Biochemist: The target is a DUF1330 domain-containing protein from Stappiaceae: MKKGYIVARVQIHDPEGFKTYLDIGLPSLDRFGGRSLVLGGQYTTFEGQERERHVVIEFDSYQTALDCYNSPEYQAAAEIRKRYAETDLVVVEGT

The starting nanobody, numbered sequentially along its chain, is: EVKLVESGGGLVQPGGSLRLSCAASGSLSNLLLVGWYRQTPGKQRDLVADILLAGSTFYGDSVKGRFTISRDNTKNTVYLQMNSLKPEDTAVYYCYGIDRNGNEYWGQGTQVTVSS

Structural biologist: All the structures and binding effects here are computed rather than measured, so they may be mistaken.

Biochemist: What does R100->S + E104->W do in the binder's CDR3?

Structural biologist: The mutant ranks level with the starting design, which remains our reference. Binder E104 only grazes target A76, whereas the broad tryptophan ring lies against A76 and E79. Binder Y96 also gains a hydrogen bond to target R83. Position 100 just brushes target D23 and I24 with either side chain. The added contacts bring no net benefit here.

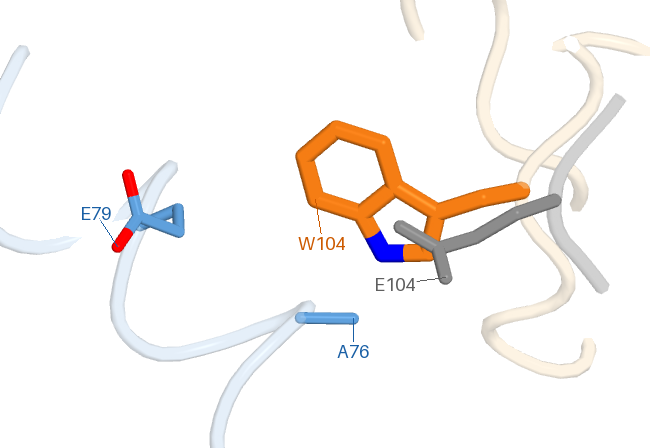
E104->W near target A76 and E79, with the old side chain gray, the new one orange and target residues blue. Here and below, any dashes link polar atoms that lie close in one sampled model; the text counts only contacts that most of the models share.

Biochemist: And R100->S alone?

Structural biologist: Predicted affinity is essentially unchanged, so the reference stands. Neither arginine nor serine does more than skim target D23 and I24, which suggests that the charge contributes little in this pose.

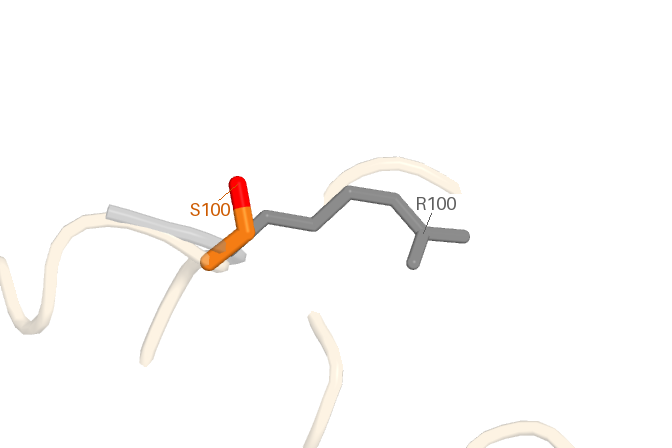
R100->S, with no target residue near enough to draw.

Biochemist: What about D50->G in CDR2 + I98->F in CDR3?

Structural biologist: That ranks worse. Binder D50 forms a salt bridge with target R83 and a hydrogen bond with Y84, and glycine keeps neither. F98 retains the isoleucine's contact with target I80 and reaches E79, but the nanobody sits differently. Losing the charge pair is a plausible cause, though the bulkier ring could also contribute.

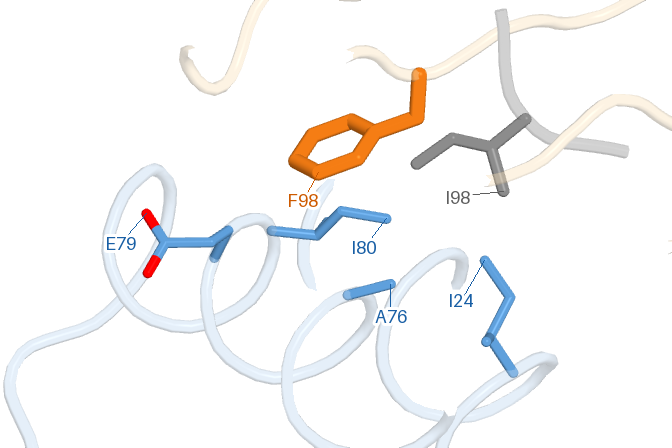
I98->F with target I24, A76, E79 and I80.

Biochemist: How does G102->I fare in CDR3?

Structural biologist: It comes out behind in the prediction. The glycine hardly reaches target I24, and isoleucine packs against it, so the contacts don't explain the loss. Perhaps the loop needs a backbone shape that glycine adopts more easily.

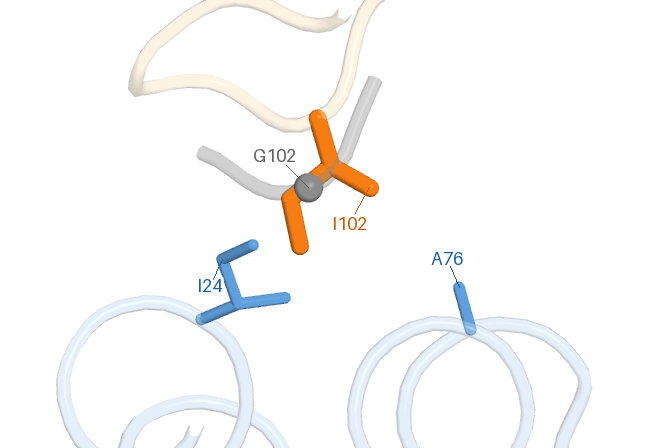
G102->I with target I24 and A76.

Biochemist: And S56->T in CDR2?

Structural biologist: Predicted affinity falls. Binder S56 hydrogen-bonds to both D14 and E16 of the target. Threonine keeps the bonds to E16 but loses D14, and binder L53 loses its backbone hydrogen bond to E16. The extra methyl group may stop the hydroxyl from serving both acidic residues.

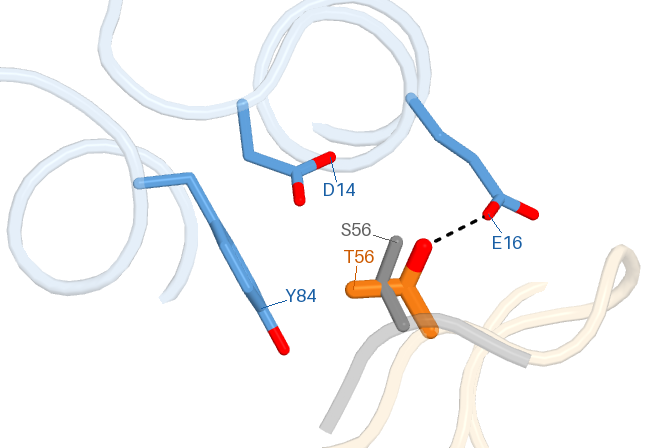
S56->T with target D14, E16 and Y84.

Biochemist: What happens with L52->M + S56->R, both in CDR2?

Structural biologist: The mutant ranks far worse, with no reliable binding pose. In the reference, binder L52 rests against target E16 and Y84, while S56 bonds to D14 and E16. Arginine might seem suited to those acids, but it may be too long for the serine's place. Methionine also changes the packing shape, so I can't assign the loss to either.

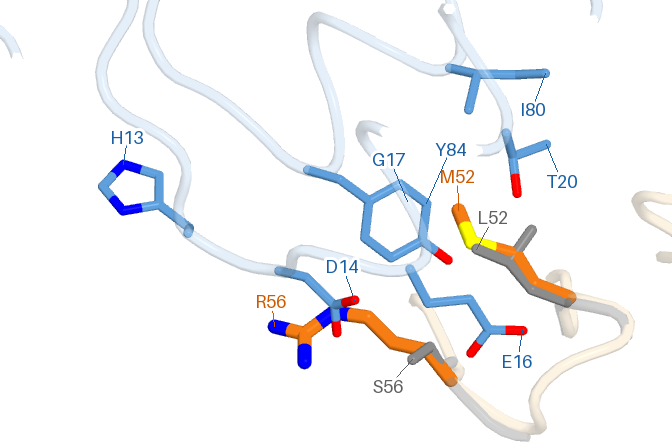
L52->M + S56->R overlaid on the reference pose, with target residues including D14, E16, T20 and Y84.

Biochemist: And L52->I + F58->S in the same loop?

Structural biologist: It is predicted to bind much worse, and its placement is uncertain. Binder F58 lies against target R83 and Y84, with a backbone hydrogen bond to Y84. Serine removes that aromatic surface, while isoleucine moves the branch point at position 52. Both could disturb the packing around Y84.

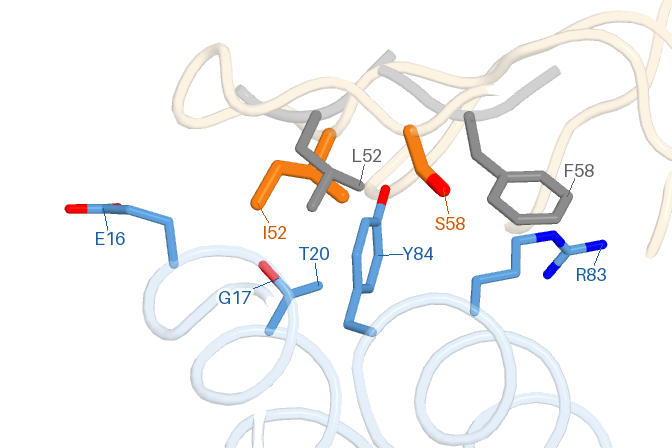
L52->I + F58->S with target E16, G17, T20, R83 and Y84.

Biochemist: What about L33->S in CDR1 + N101->S in CDR3?

Structural biologist: The modelled interface improves, and this mutant becomes the reference. Binder S33 still contacts target I80, as leucine did. N101 had no steady contact, while S101 lightly touches target I24 and E73. Elsewhere, binder I98 gains packing against target A76 and binder R100 forms a salt bridge with target D23, although L53 loses its backbone bond to E16. The smaller side chains may let CDR3 settle closer, but their contributions can't be separated.

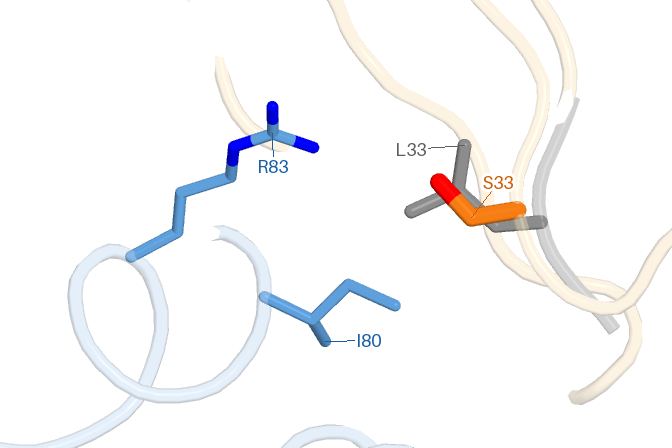
L33->S with target I80 and R83.

Biochemist: What does G55->N do in CDR2?

Structural biologist: Predicted affinity drops sharply, and no convincing pose emerges. Binder G55 has no steady target contact, so lost contacts don't explain it. Glycine may permit the turn that positions neighboring A54 and S56 against target E16.

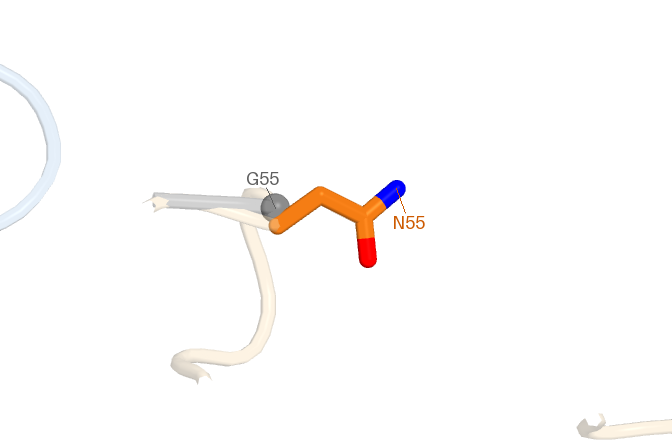
G55->N overlaid on the reference pose, with no target residue within drawing range.

Biochemist: And D50->V in CDR2 + E104->I in CDR3?

Structural biologist: That falls far behind in the prediction, without a dependable pose. Valine can make neither D50's salt bridge to target R83 nor its hydrogen bond to Y84. Isoleucine replaces a glutamate that now packs against target A76. Both mutants lacking D50 lose ground, which suggests the aspartate matters, although each carries another mutation.

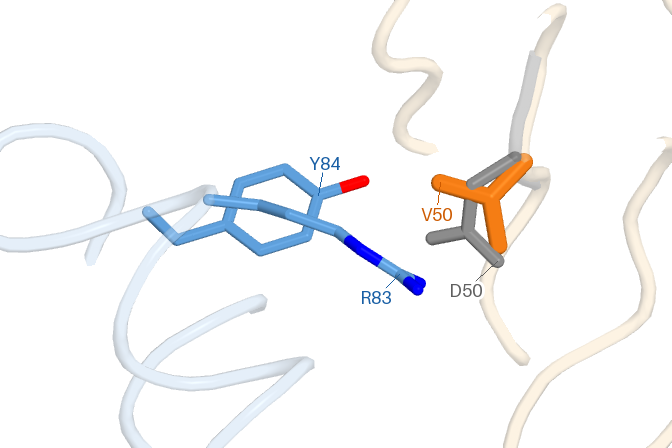
D50->V overlaid on the reference pose, with target R83 and Y84.

Biochemist: How about F58->L + S101->N?

Structural biologist: The modelled interface deteriorates badly, leaving the pose unresolved. Leucine is hydrophobic but lacks the flat ring that binder F58 presents to target R83 and Y84. The other mutation restores the original asparagine where serine brushes target I24 and E73. I suspect the ring, since the starting design docks with N101, but this pair doesn't isolate it.

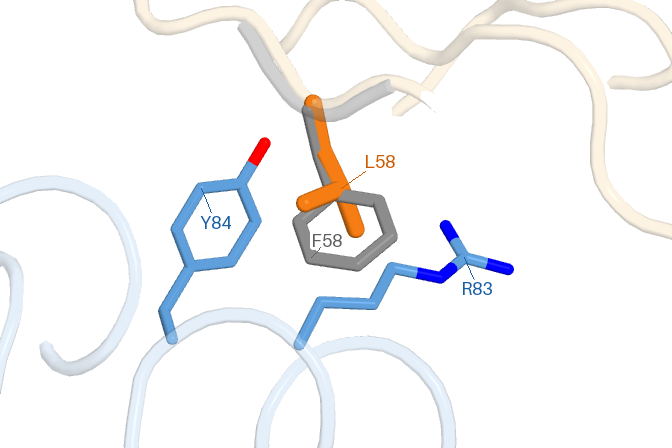
F58->L overlaid on the reference pose, with target R83 and Y84.

Biochemist: What does L52->Q do by itself?

Structural biologist: It ranks far worse, and the nanobody has no well-defined placement. In the current reference, binder L52 packs against target T20 and Y84. A polar amide probably suits that surface poorly. The mutants carrying methionine or isoleucine also ranked far worse, so leucine's shape may matter too, though those had second mutations.

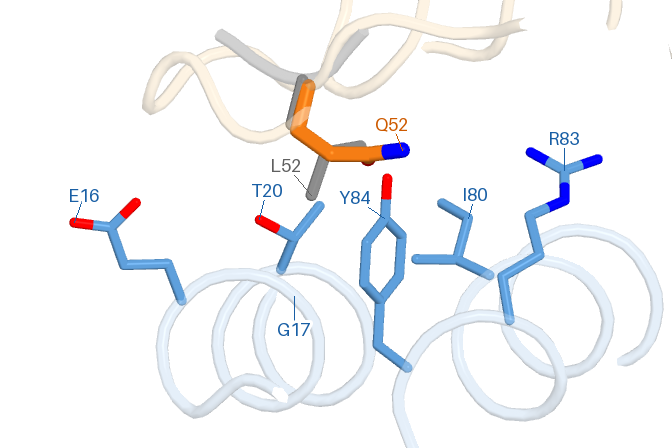
L52->Q overlaid on the reference pose, with target residues including T20, I80 and Y84.

Biochemist: And R100->Y in CDR3?

Structural biologist: Predicted binding is much worse, with no trustworthy pose. Binder R100 now pairs with target D23, and an uncharged tyrosine cannot reproduce that salt bridge. Its rigid ring may also be hard to accommodate.

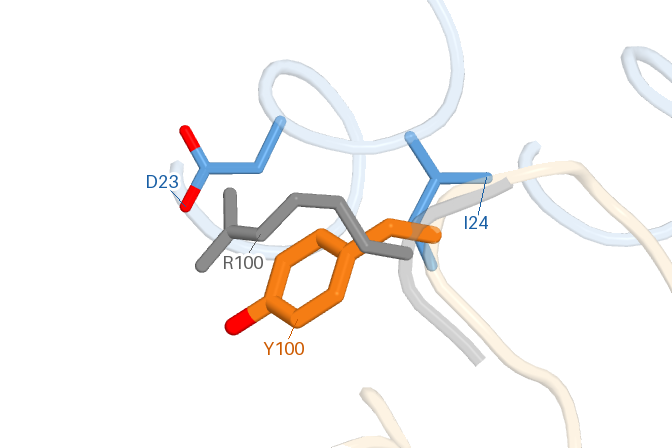
R100->Y overlaid on the reference pose, with target D23 and I24.

Biochemist: What about R100->Q?

Structural biologist: Predicted affinity falls steeply here too, and the pose is again uncertain. Glutamine is flexible and polar, so the missing positive charge is a likelier shared cause than ring bulk. Serine was tolerated in the starting design, but there arginine had no salt bridge to target D23 to lose. A residue's value seems to depend on its surroundings.

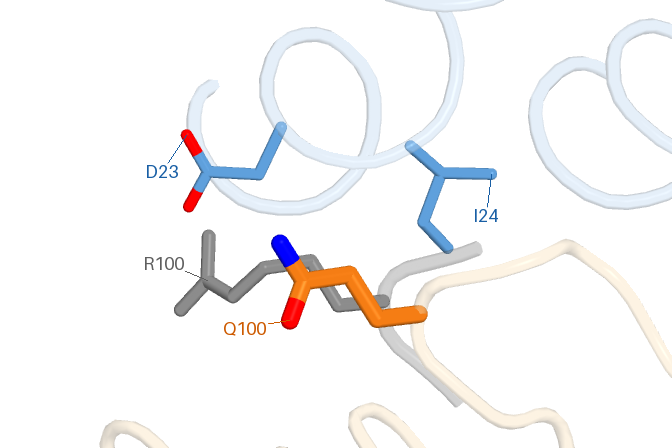
R100->Q with target D23 and I24.

Biochemist: How does V34->A fare in CDR1?

Structural biologist: It comes out ahead in the prediction and becomes the reference. Neither valine nor alanine makes a steady target contact, so the contacts offer no explanation. The smaller side chain may adjust packing within the nanobody, next to the interface residues L32 and S33.

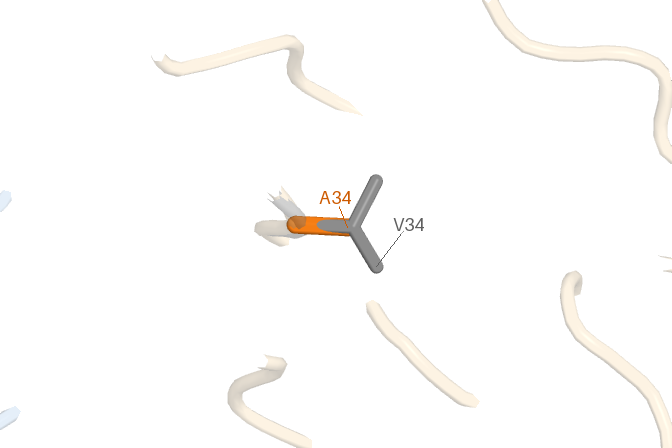
V34->A, with no target residue close enough to show.

Biochemist: And E104->W on this reference?

Structural biologist: It is predicted to bind better, and it is carried forward. Binder E104 packs only against target A76, while tryptophan covers A76 and E79, although binder I98 gives up its A76 contact. The ring offers a wider surface to this helix and removes a negative charge near E79, and either could help. It gave no net gain alongside R100->S in the starting design, so the benefit apparently depends on the other residues.

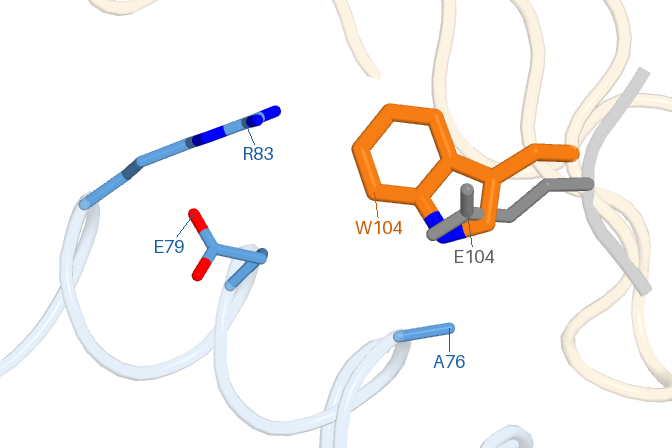
E104->W with target A76, E79 and R83.

Biochemist: Which design is best overall?

Structural biologist: The one carrying L33->S + V34->A + N101->S + E104->W. It ranks far better than the start, and its interface is predicted with confidence.

Its sequence is: EVKLVESGGGLVQPGGSLRLSCAASGSLSNLLSAGWYRQTPGKQRDLVADILLAGSTFYGDSVKGRFTISRDNTKNTVYLQMNSLKPEDTAVYYCYGIDRSGNWYWGQGTQVTVSS

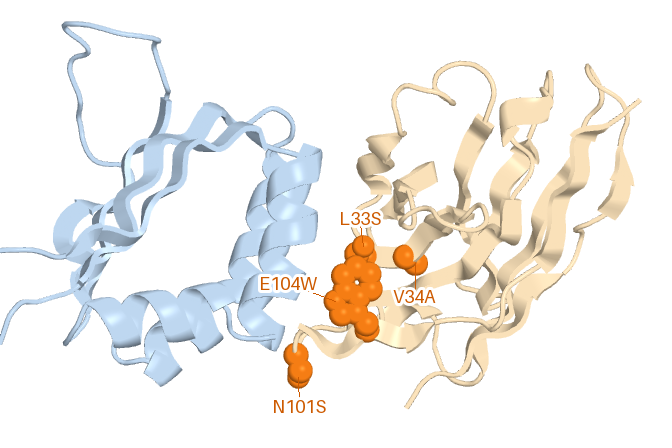
The final complex, with the target pale blue, the binder pale orange and side chains that differ from the start as orange spheres.

Biochemist: So what does this target want from a binder?

Structural biologist: The predictions favor a mostly helical site centered on target R83 and Y84. Binder D50 supplies an acidic partner for R83 and a hydrogen bond to Y84, and aromatic F58 packs against both. Binder Y37 and Y96 hydrogen-bond to R83, with L47 lying against it.

Around that center, they favor leucine at binder position 52 against target T20 and Y84, and a small hydroxyl at 56 for target D14 and E16. Binder L32 covers target T20 and I24, S33 and I98 meet target I80, and a broad ring at 104 spans target A76 and E79. Small residues at binder positions 33, 34 and 101 accompany the gains. Arginine is worth keeping at 100 wherever it can reach target D23, although that salt bridge isn't among the final model's main contacts.

The predictions argue against replacing the binder's glycines at 55 and 102, enlarging S56 or making position 52 polar. Less directly, they also disfavor removing the charge at 50 or the ring at 58.